# Mutating an antibody Fv against a nucleotidyltransferase domain protein

An arginine on one of the target's helices reaches both antibody chains, meeting a tyrosine, an aspartate and the backbone of a loop. The target is a nucleotidyltransferase domain-containing protein from the FCB group of bacteria. All structures and binding outcomes here are computed, and none comes from an experiment.

Target sequence: MIMTTNDRILDMVDKLGDVPDDMQRDLARGVAILKEAGCQQVYVFGSIAEGHVRPDSDIDFAVRGCPAKLFFKLQGRLLVELRRSADLIDLDADPDLAAFLEREAAMIHVD

Starting Fv: VH: QVQLVESGGGLVKPGGSLRLSCAASGFTISDYLMTWIRQAPGQGLEWVSYINVFDGETYYADSVKGRFTISRDNAKNSLFLQMNSLRVEDTAVYYCARYDKDTDTYVWGQGTTVTVSS VL: DIQMTQSPSSLSASVGDRVTITCRASQSIINFLNWYQQKPGKAPKLLIYAASSLESGVPSRFSGSGSGTDFTLTISSLQPEDFATYYCQQSLSNSPITFGQGTRLEIK

The two are predicted to dock like this:
């Protein structure tokens, strides 16, 4: 069975436990925004990937295969459409960071 | 007292143009994601376009891309839809709507009717 | 795009009946689902948001249930003012927002 984007998010939320309601909503909406723009792979990193979710934690998104011309536009969409603060990094623009996050298993594939 | 009032609808021949307006009151239009939704006679609801608050980026349904332009005038607290190269299938009631991210819902205007007919 | 499929397309019922309308999303939308009522010549009116939350001023005979891909709107005892067309709408994506094709509820 192929896991959908929201199946992956729900599985991650189950494993983390006490995830704030607005964070679960923002994870789903953030991934939808990034996939709709044509980003091929979407990940979370930071406190969520490390399992250290606080009530006020930001969401740290990372993407691959995202049209580079849309990156600033996508940051703006996340700002407007999410309730929670979110950061966005382009793994294609920073291959050293991408290699580090993959090597350290420090990001979770959510799409 | 949030209110959206659409205007500018009418009868137009295929190939013609119309400009729809949506006057907002009770809130500042530049603070919200704003959208146009339409409904053809006897048909369902179809998204047309939206405009992003942050940098004013615009998005369009494939059926209207290249023909319609969404815009806003913050000084007039108004949203617009410029419709060019109109087709018979563009005949619909056009609704202006404001997105509320606290509930993931929309506040709707009462609509304005566009009829494209020979 | 997230496709929304409503069932049935139309329904005849009598005052006092219990009515159910279903909506299915082409992919999981968690609880990002709204229900609207629309009467002729009027804008859609929000009934239910977040799959099961009743909008202020909406009678308690309306209820929503479901999550993931399958959702249900229920009217527990149909009233004369409930004859209308009903739409589901996914609210996970704003571009595009997508709606079910509608269910026309008619008096029997």

Numbering runs sequentially along each chain. HC and LC mark the antibody's heavy and light chains, and residues without a prefix belong to the target. The arginine above is R29, which shares a mostly helical site with R25, E36, K73, R77, V80 and E81. Each design is compared with the working design, the best so far, which begins as the starting Fv.

## Design 1: HC T58->P

Proline here leaves predicted binding about the same. The CDR-H2 threonine only grazes K73, and proline makes no lasting contact. Although HC Y50 loses its hydrogen bond to E81, the position itself seems to contribute little. The mutation is not kept.

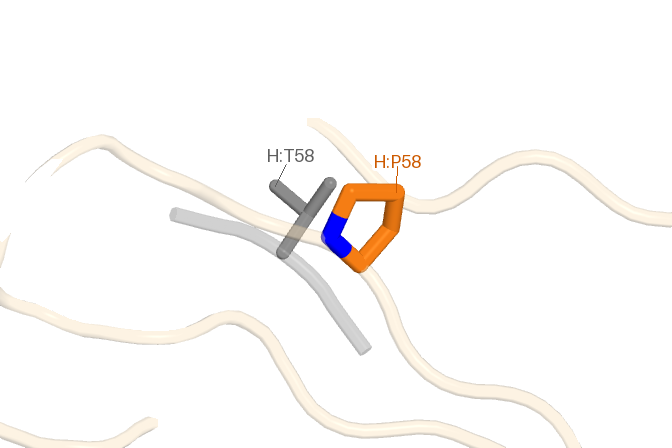
HC T58->P, with no target residue near enough to draw; close-ups show old side chains in gray, new ones in orange and target residues in blue. The close-ups each come from a single predicted structure, whose polar contacts are dashed; the text goes by what most predictions agree on, which may be fewer bonds.

## Design 2: HC L33->Y / HC Y99->E / LC N31->F / LC S95->A

This combination ranks far lower and is dropped. In the working design, HC L33 rests against E81, HC Y99 hydrogen-bonds to R29, LC N31 skims R25, and LC S95 hydrogen-bonds to E36 and R77. The variant cannot be placed reliably on the target, so no single mutation can be blamed.

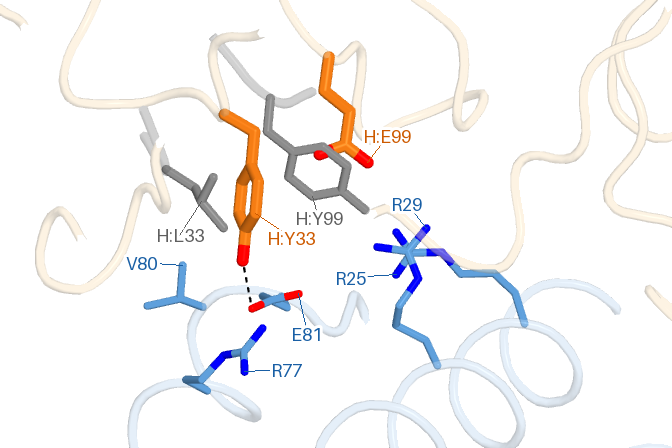
HC L33->Y / HC Y99->E with target R25, R29, R77, V80 and E81.

## Design 3: HC E57->M / HC T58->L

The pair ranks level with the working design and is set aside. Methionine gives up the glutamate's salt bridge to K73 but lies against both K73 and R77, while HC L58 stays clear of the target. Nonpolar contact with these long side chains may offset the lost charge pair.

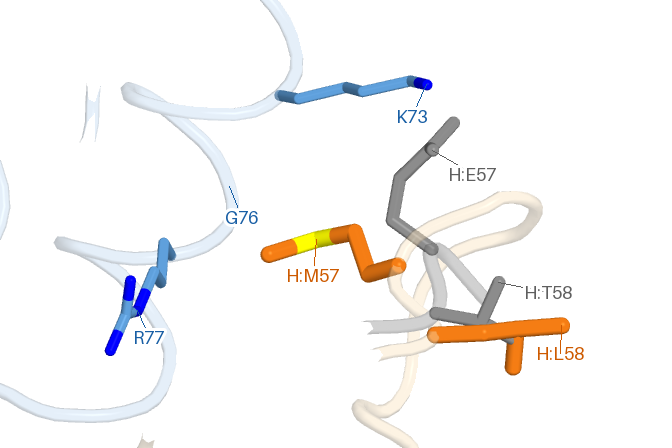
HC E57->M / HC T58->L with target K73, G76 and R77.

## Design 4: HC F54->V / HC K101->W / LC L92->D / LC N94->T

Together these are predicted to impair binding severely. They replace a ring covering F72, G76 and L79, a lysine bonded to the backbone of V80 and L82, a leucine against A28, and an asparagine bonded to E81. The resulting pose is too uncertain to show which loss matters. None is kept.

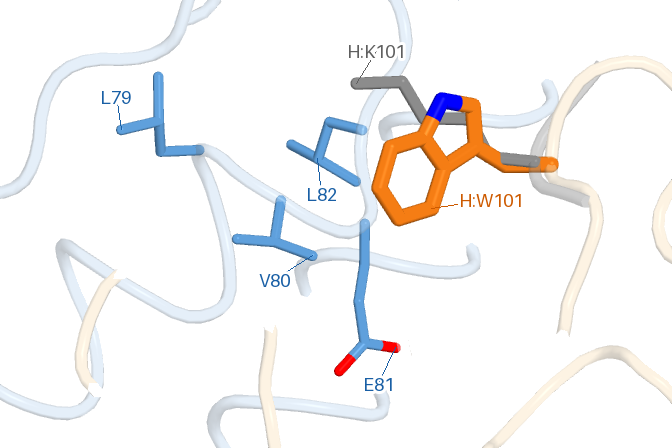
HC K101->W, laid onto the earlier design's pose, with target L79, V80, E81 and L82.

## Design 5: HC F54->H / LC S95->L

Predicted binding hardly moves, and the working design stands. Histidine loses the phenylalanine's contacts with F72, G76 and L79. Leucine, in CDR-L3, only brushes E36 and R77, where serine makes hydrogen bonds. Either these contacts are dispensable or the two effects cancel.

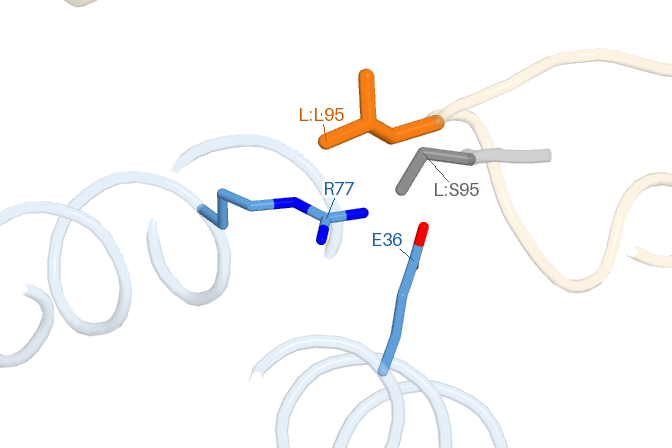
LC S95->L with target E36 and R77.

## Design 6: LC F32->Y / LC L92->I

This pair makes a poorer predicted binder and is dropped. Tyrosine stays against R25 and adds a hydrogen bond to the D21 backbone. Isoleucine retains leucine's contact with A28 and its backbone bond to R29. The contacts do not explain the decline.

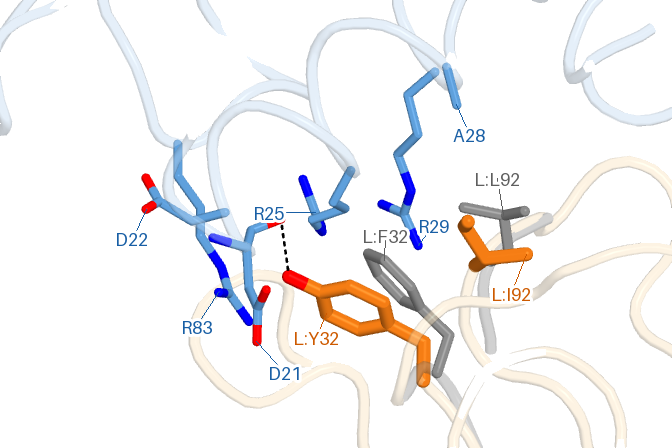
LC F32->Y / LC L92->I, with the old binder laid onto the new pose, near target D21, R25, A28 and R29.

## Design 7: LC I30->V

The shorter side chain is expected neither to help nor to hurt. This CDR-L1 position moves from glancing contact with Q24 and A28 to resting against N6. Elsewhere, LC F32 gains A28 while HC E57 loses its salt bridge, which suggests an even trade. Isoleucine stays.

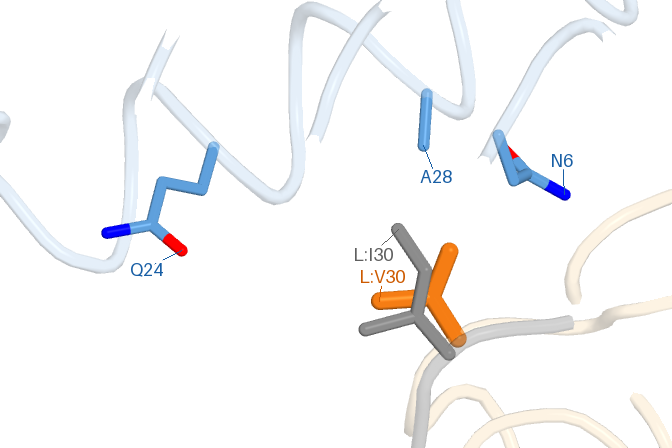
LC I30->V with target N6, Q24 and A28.

## Design 8: HC V53->F / HC D55->L / LC S28->N / LC L92->T

The set ranks lower and is not kept. Beforehand, HC V53 meets V80, HC D55 lies at the edge of F72 and K73, LC S28 contacts N6, and LC L92 sits against A28. No dependable pose emerges for the variant, leaving the cause open.

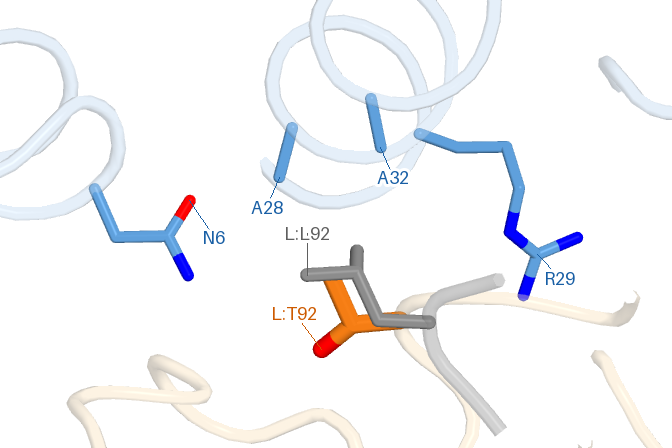
LC L92->T with target N6, A28, R29 and A32.

## Design 9: HC Y99->F / LC N31->D

These mutations are predicted to improve binding, and both enter the working design. Without its hydroxyl, the CDR-H3 ring trades a hydrogen bond to R29 for packing against R29 and E81. In CDR-L1, aspartate turns a faint contact with R25 into a salt bridge. An acid plausibly suits this arginine-rich stretch, but neither mutation is tested alone.

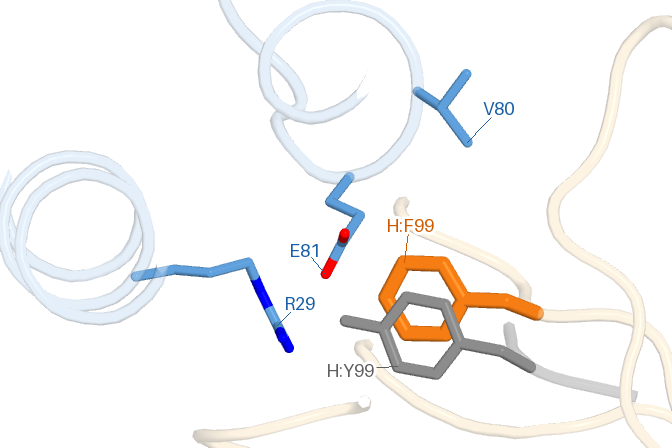
HC Y99->F with target R29, V80 and E81.

## Design 10: LC S95->I

Isoleucine gives a much better predicted binder and is carried forward. Serine's hydrogen bonds to E36 and R77 give way to packing against R77, and HC Y50 gains packing with E81. Arginine has a nonpolar stem, and covering it may be worth more than polar bonds that compete with water. Leucine scarcely reaches R77 in design 5, so shape may matter too, although that design differs elsewhere.

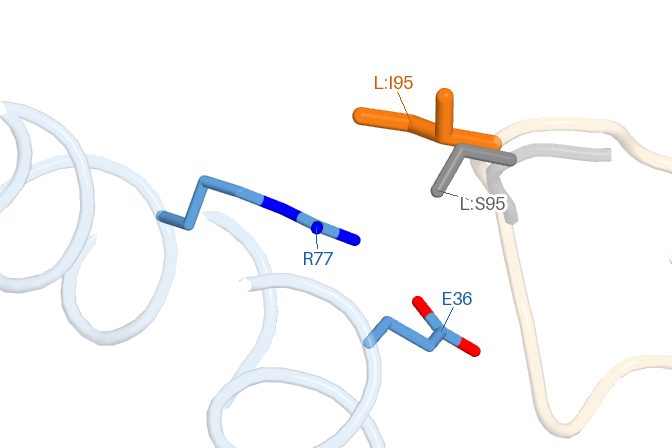
LC S95->I with target E36 and R77.

## Design 11: HC V53->P / LC S91->V / LC S93->R / LC N94->L

This group ranks higher and becomes the working design. Proline restores the V80 contact that valine loses in design 10, and LC V91 keeps the backbone hydrogen bond to R29. LC R93 lies against E36 in place of serine's hydrogen bond, with no salt bridge evident. LC L94 keeps asparagine's packing with E81 without its hydrogen bond. More nonpolar contact along CDR-L3 may explain the gain, though the credit cannot be divided.

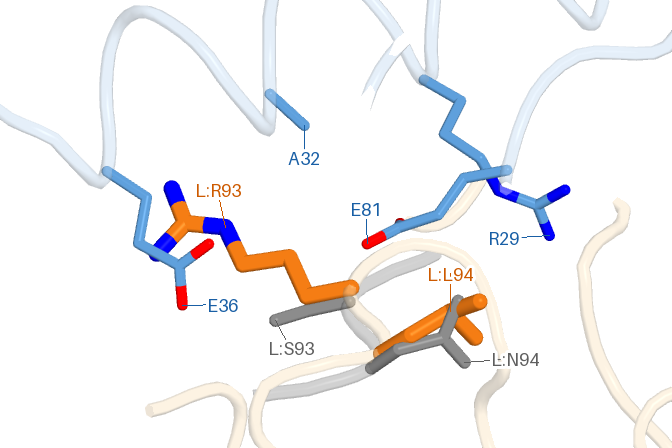
LC S93->R / LC N94->L with target R29, A32, E36 and E81.

## Design 12: HC F99->K / LC F32->E

The two charges are expected to hurt binding and are not adopted. Lysine puts a positive charge near R29, which phenylalanine by now only skims. Glutamate forms a salt bridge with R25 but loses the ring's contacts with A28 and R29. Repulsion and lost packing could each outweigh the new bridge.

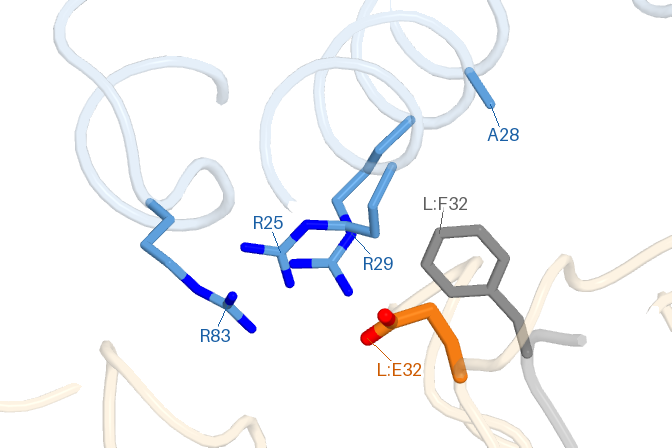
LC F32->E with target R25, A28, R29 and R83.

## Design 13: HC Y50->F / HC D55->N / HC D102->S / LC I95->T

Predicted binding weakens with this set, so it is dropped. HC F50 lacks the hydroxyl that bonds to R77 and E81, and HC S102 loses the backbone bond to R83. HC N55 remains peripheral, like the aspartate. LC T95 still lies against R77 and regains hydrogen bonds to E36 and R77, but these apparently cannot make up for the other changes.

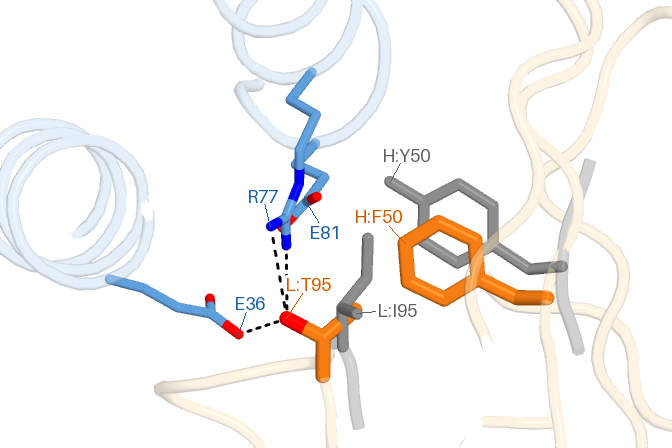
HC Y50->F / LC I95->T with target E36, R77 and E81.

## Design 14: HC L33->F / HC Y50->D

This design ranks far below the working design, which stays. Phenylalanine in CDR-H1 only grazes V80 and E81, as leucine does. Aspartate, much shorter than tyrosine, loses the hydrogen bonds to R77 and E81, and LC L92 also loses hold of R29. Removing the tyrosine is a plausible cause, but it is not isolated.

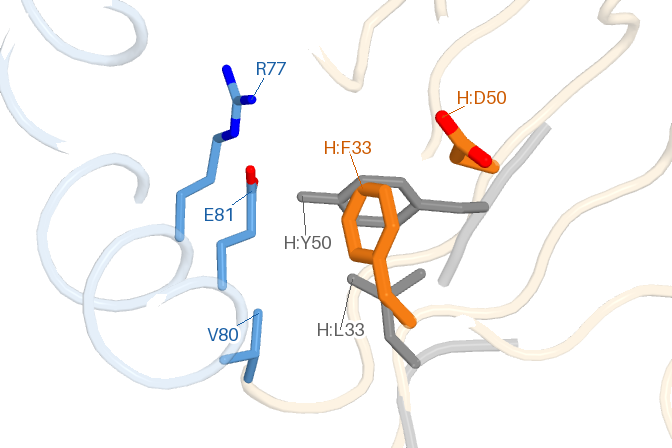
HC L33->F / HC Y50->D with target R77, V80 and E81.

## Design 15: HC L33->F / LC D31->P

The pair is a much poorer predicted binder and is discarded. Proline removes the salt bridge to R25. Phenylalanine now presses against V80 and E81, while HC Y50 loses its bonds to R77 and E81 and HC N52 its bond to the G76 backbone. The larger ring may disturb CDR-H2, although the lost charge could also account for the drop.

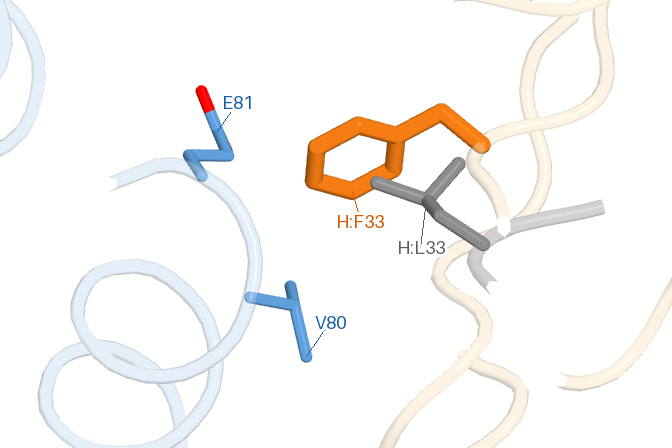
HC L33->F with target V80 and E81.

## Design 16: HC F99->L / LC D31->E / LC F32->I / LC L92->M

These conservative swaps are predicted to impair binding and are not kept. HC L99 loses the faint contact with R29. LC E31 preserves the charge but not the salt bridge to R25. LC I32 touches R25 while missing A28 and R29, and LC M92 no longer reaches A32. This helix seems to need a particular shape as well as suitable chemistry.

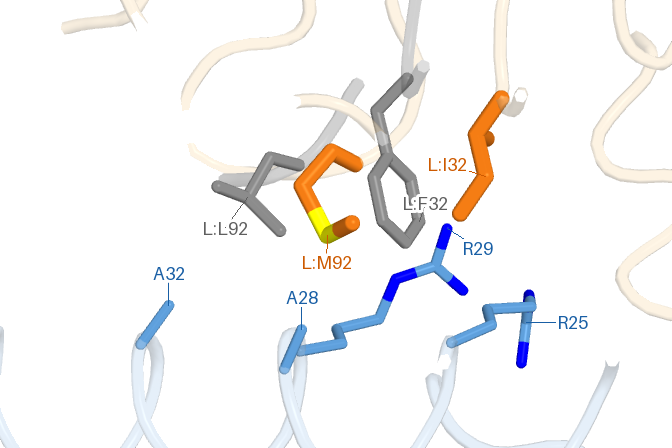
LC F32->I / LC L92->M with target R25, A28, R29 and A32.

## The final design

Design 11 is the best overall. It ranks far higher than the start and has a confidently modelled interface. It carries HC V53->P / HC Y99->F / LC N31->D / LC S91->V / LC S93->R / LC N94->L / LC S95->I.

Final Fv: VH: QVQLVESGGGLVKPGGSLRLSCAASGFTISDYLMTWIRQAPGQGLEWVSYINPFDGETYYADSVKGRFTISRDNAKNSLFLQMNSLRVEDTAVYYCARFDKDTDTYVWGQGTTVTVSS VL: DIQMTQSPSSLSASVGDRVTITCRASQSIIDFLNWYQQKPGKAPKLLIYAASSLESGVPSRFSGSGSGTDFTLTISSLQPEDFATYYCQQVLRLIPITFGQGTRLEIK

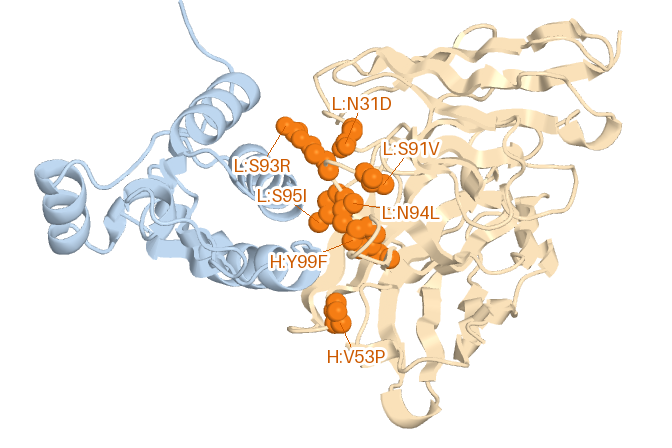
The final complex, with the target in pale blue, the binder in pale orange and side chains that differ from the start as orange spheres.

## What this target wants

Along the helix from R25 to A32, the predictions favor short acids beside close nonpolar packing. LC D31 pairs with R25, and HC D104 with R25 and R29. LC F32 and LC L92 cover A28 and R29, while the backbone of LC V91 and LC L92 hydrogen-bonds to R29.

Around R77 and E81, they favor nonpolar CDR-L3 side chains next to the hydrogen-bonding hydroxyl of HC Y50. Isoleucine at LC 95 has the clearest support, as the only gain from a lone mutation. LC L94 against E81 and HC P53 against V80 are supported only as part of a group. HC K101 and HC D102 hold the L82–R83 loop through backbone hydrogen bonds.

The predictions disfavor designs that put an aromatic ring at HC 33, a charge at HC 99, or a replacement at HC Y50, LC D31, LC F32 or LC L92. Each of these warnings rests on combined mutations. An added hydrogen bond or salt bridge does not by itself make a better predicted binder, especially when it costs existing packing.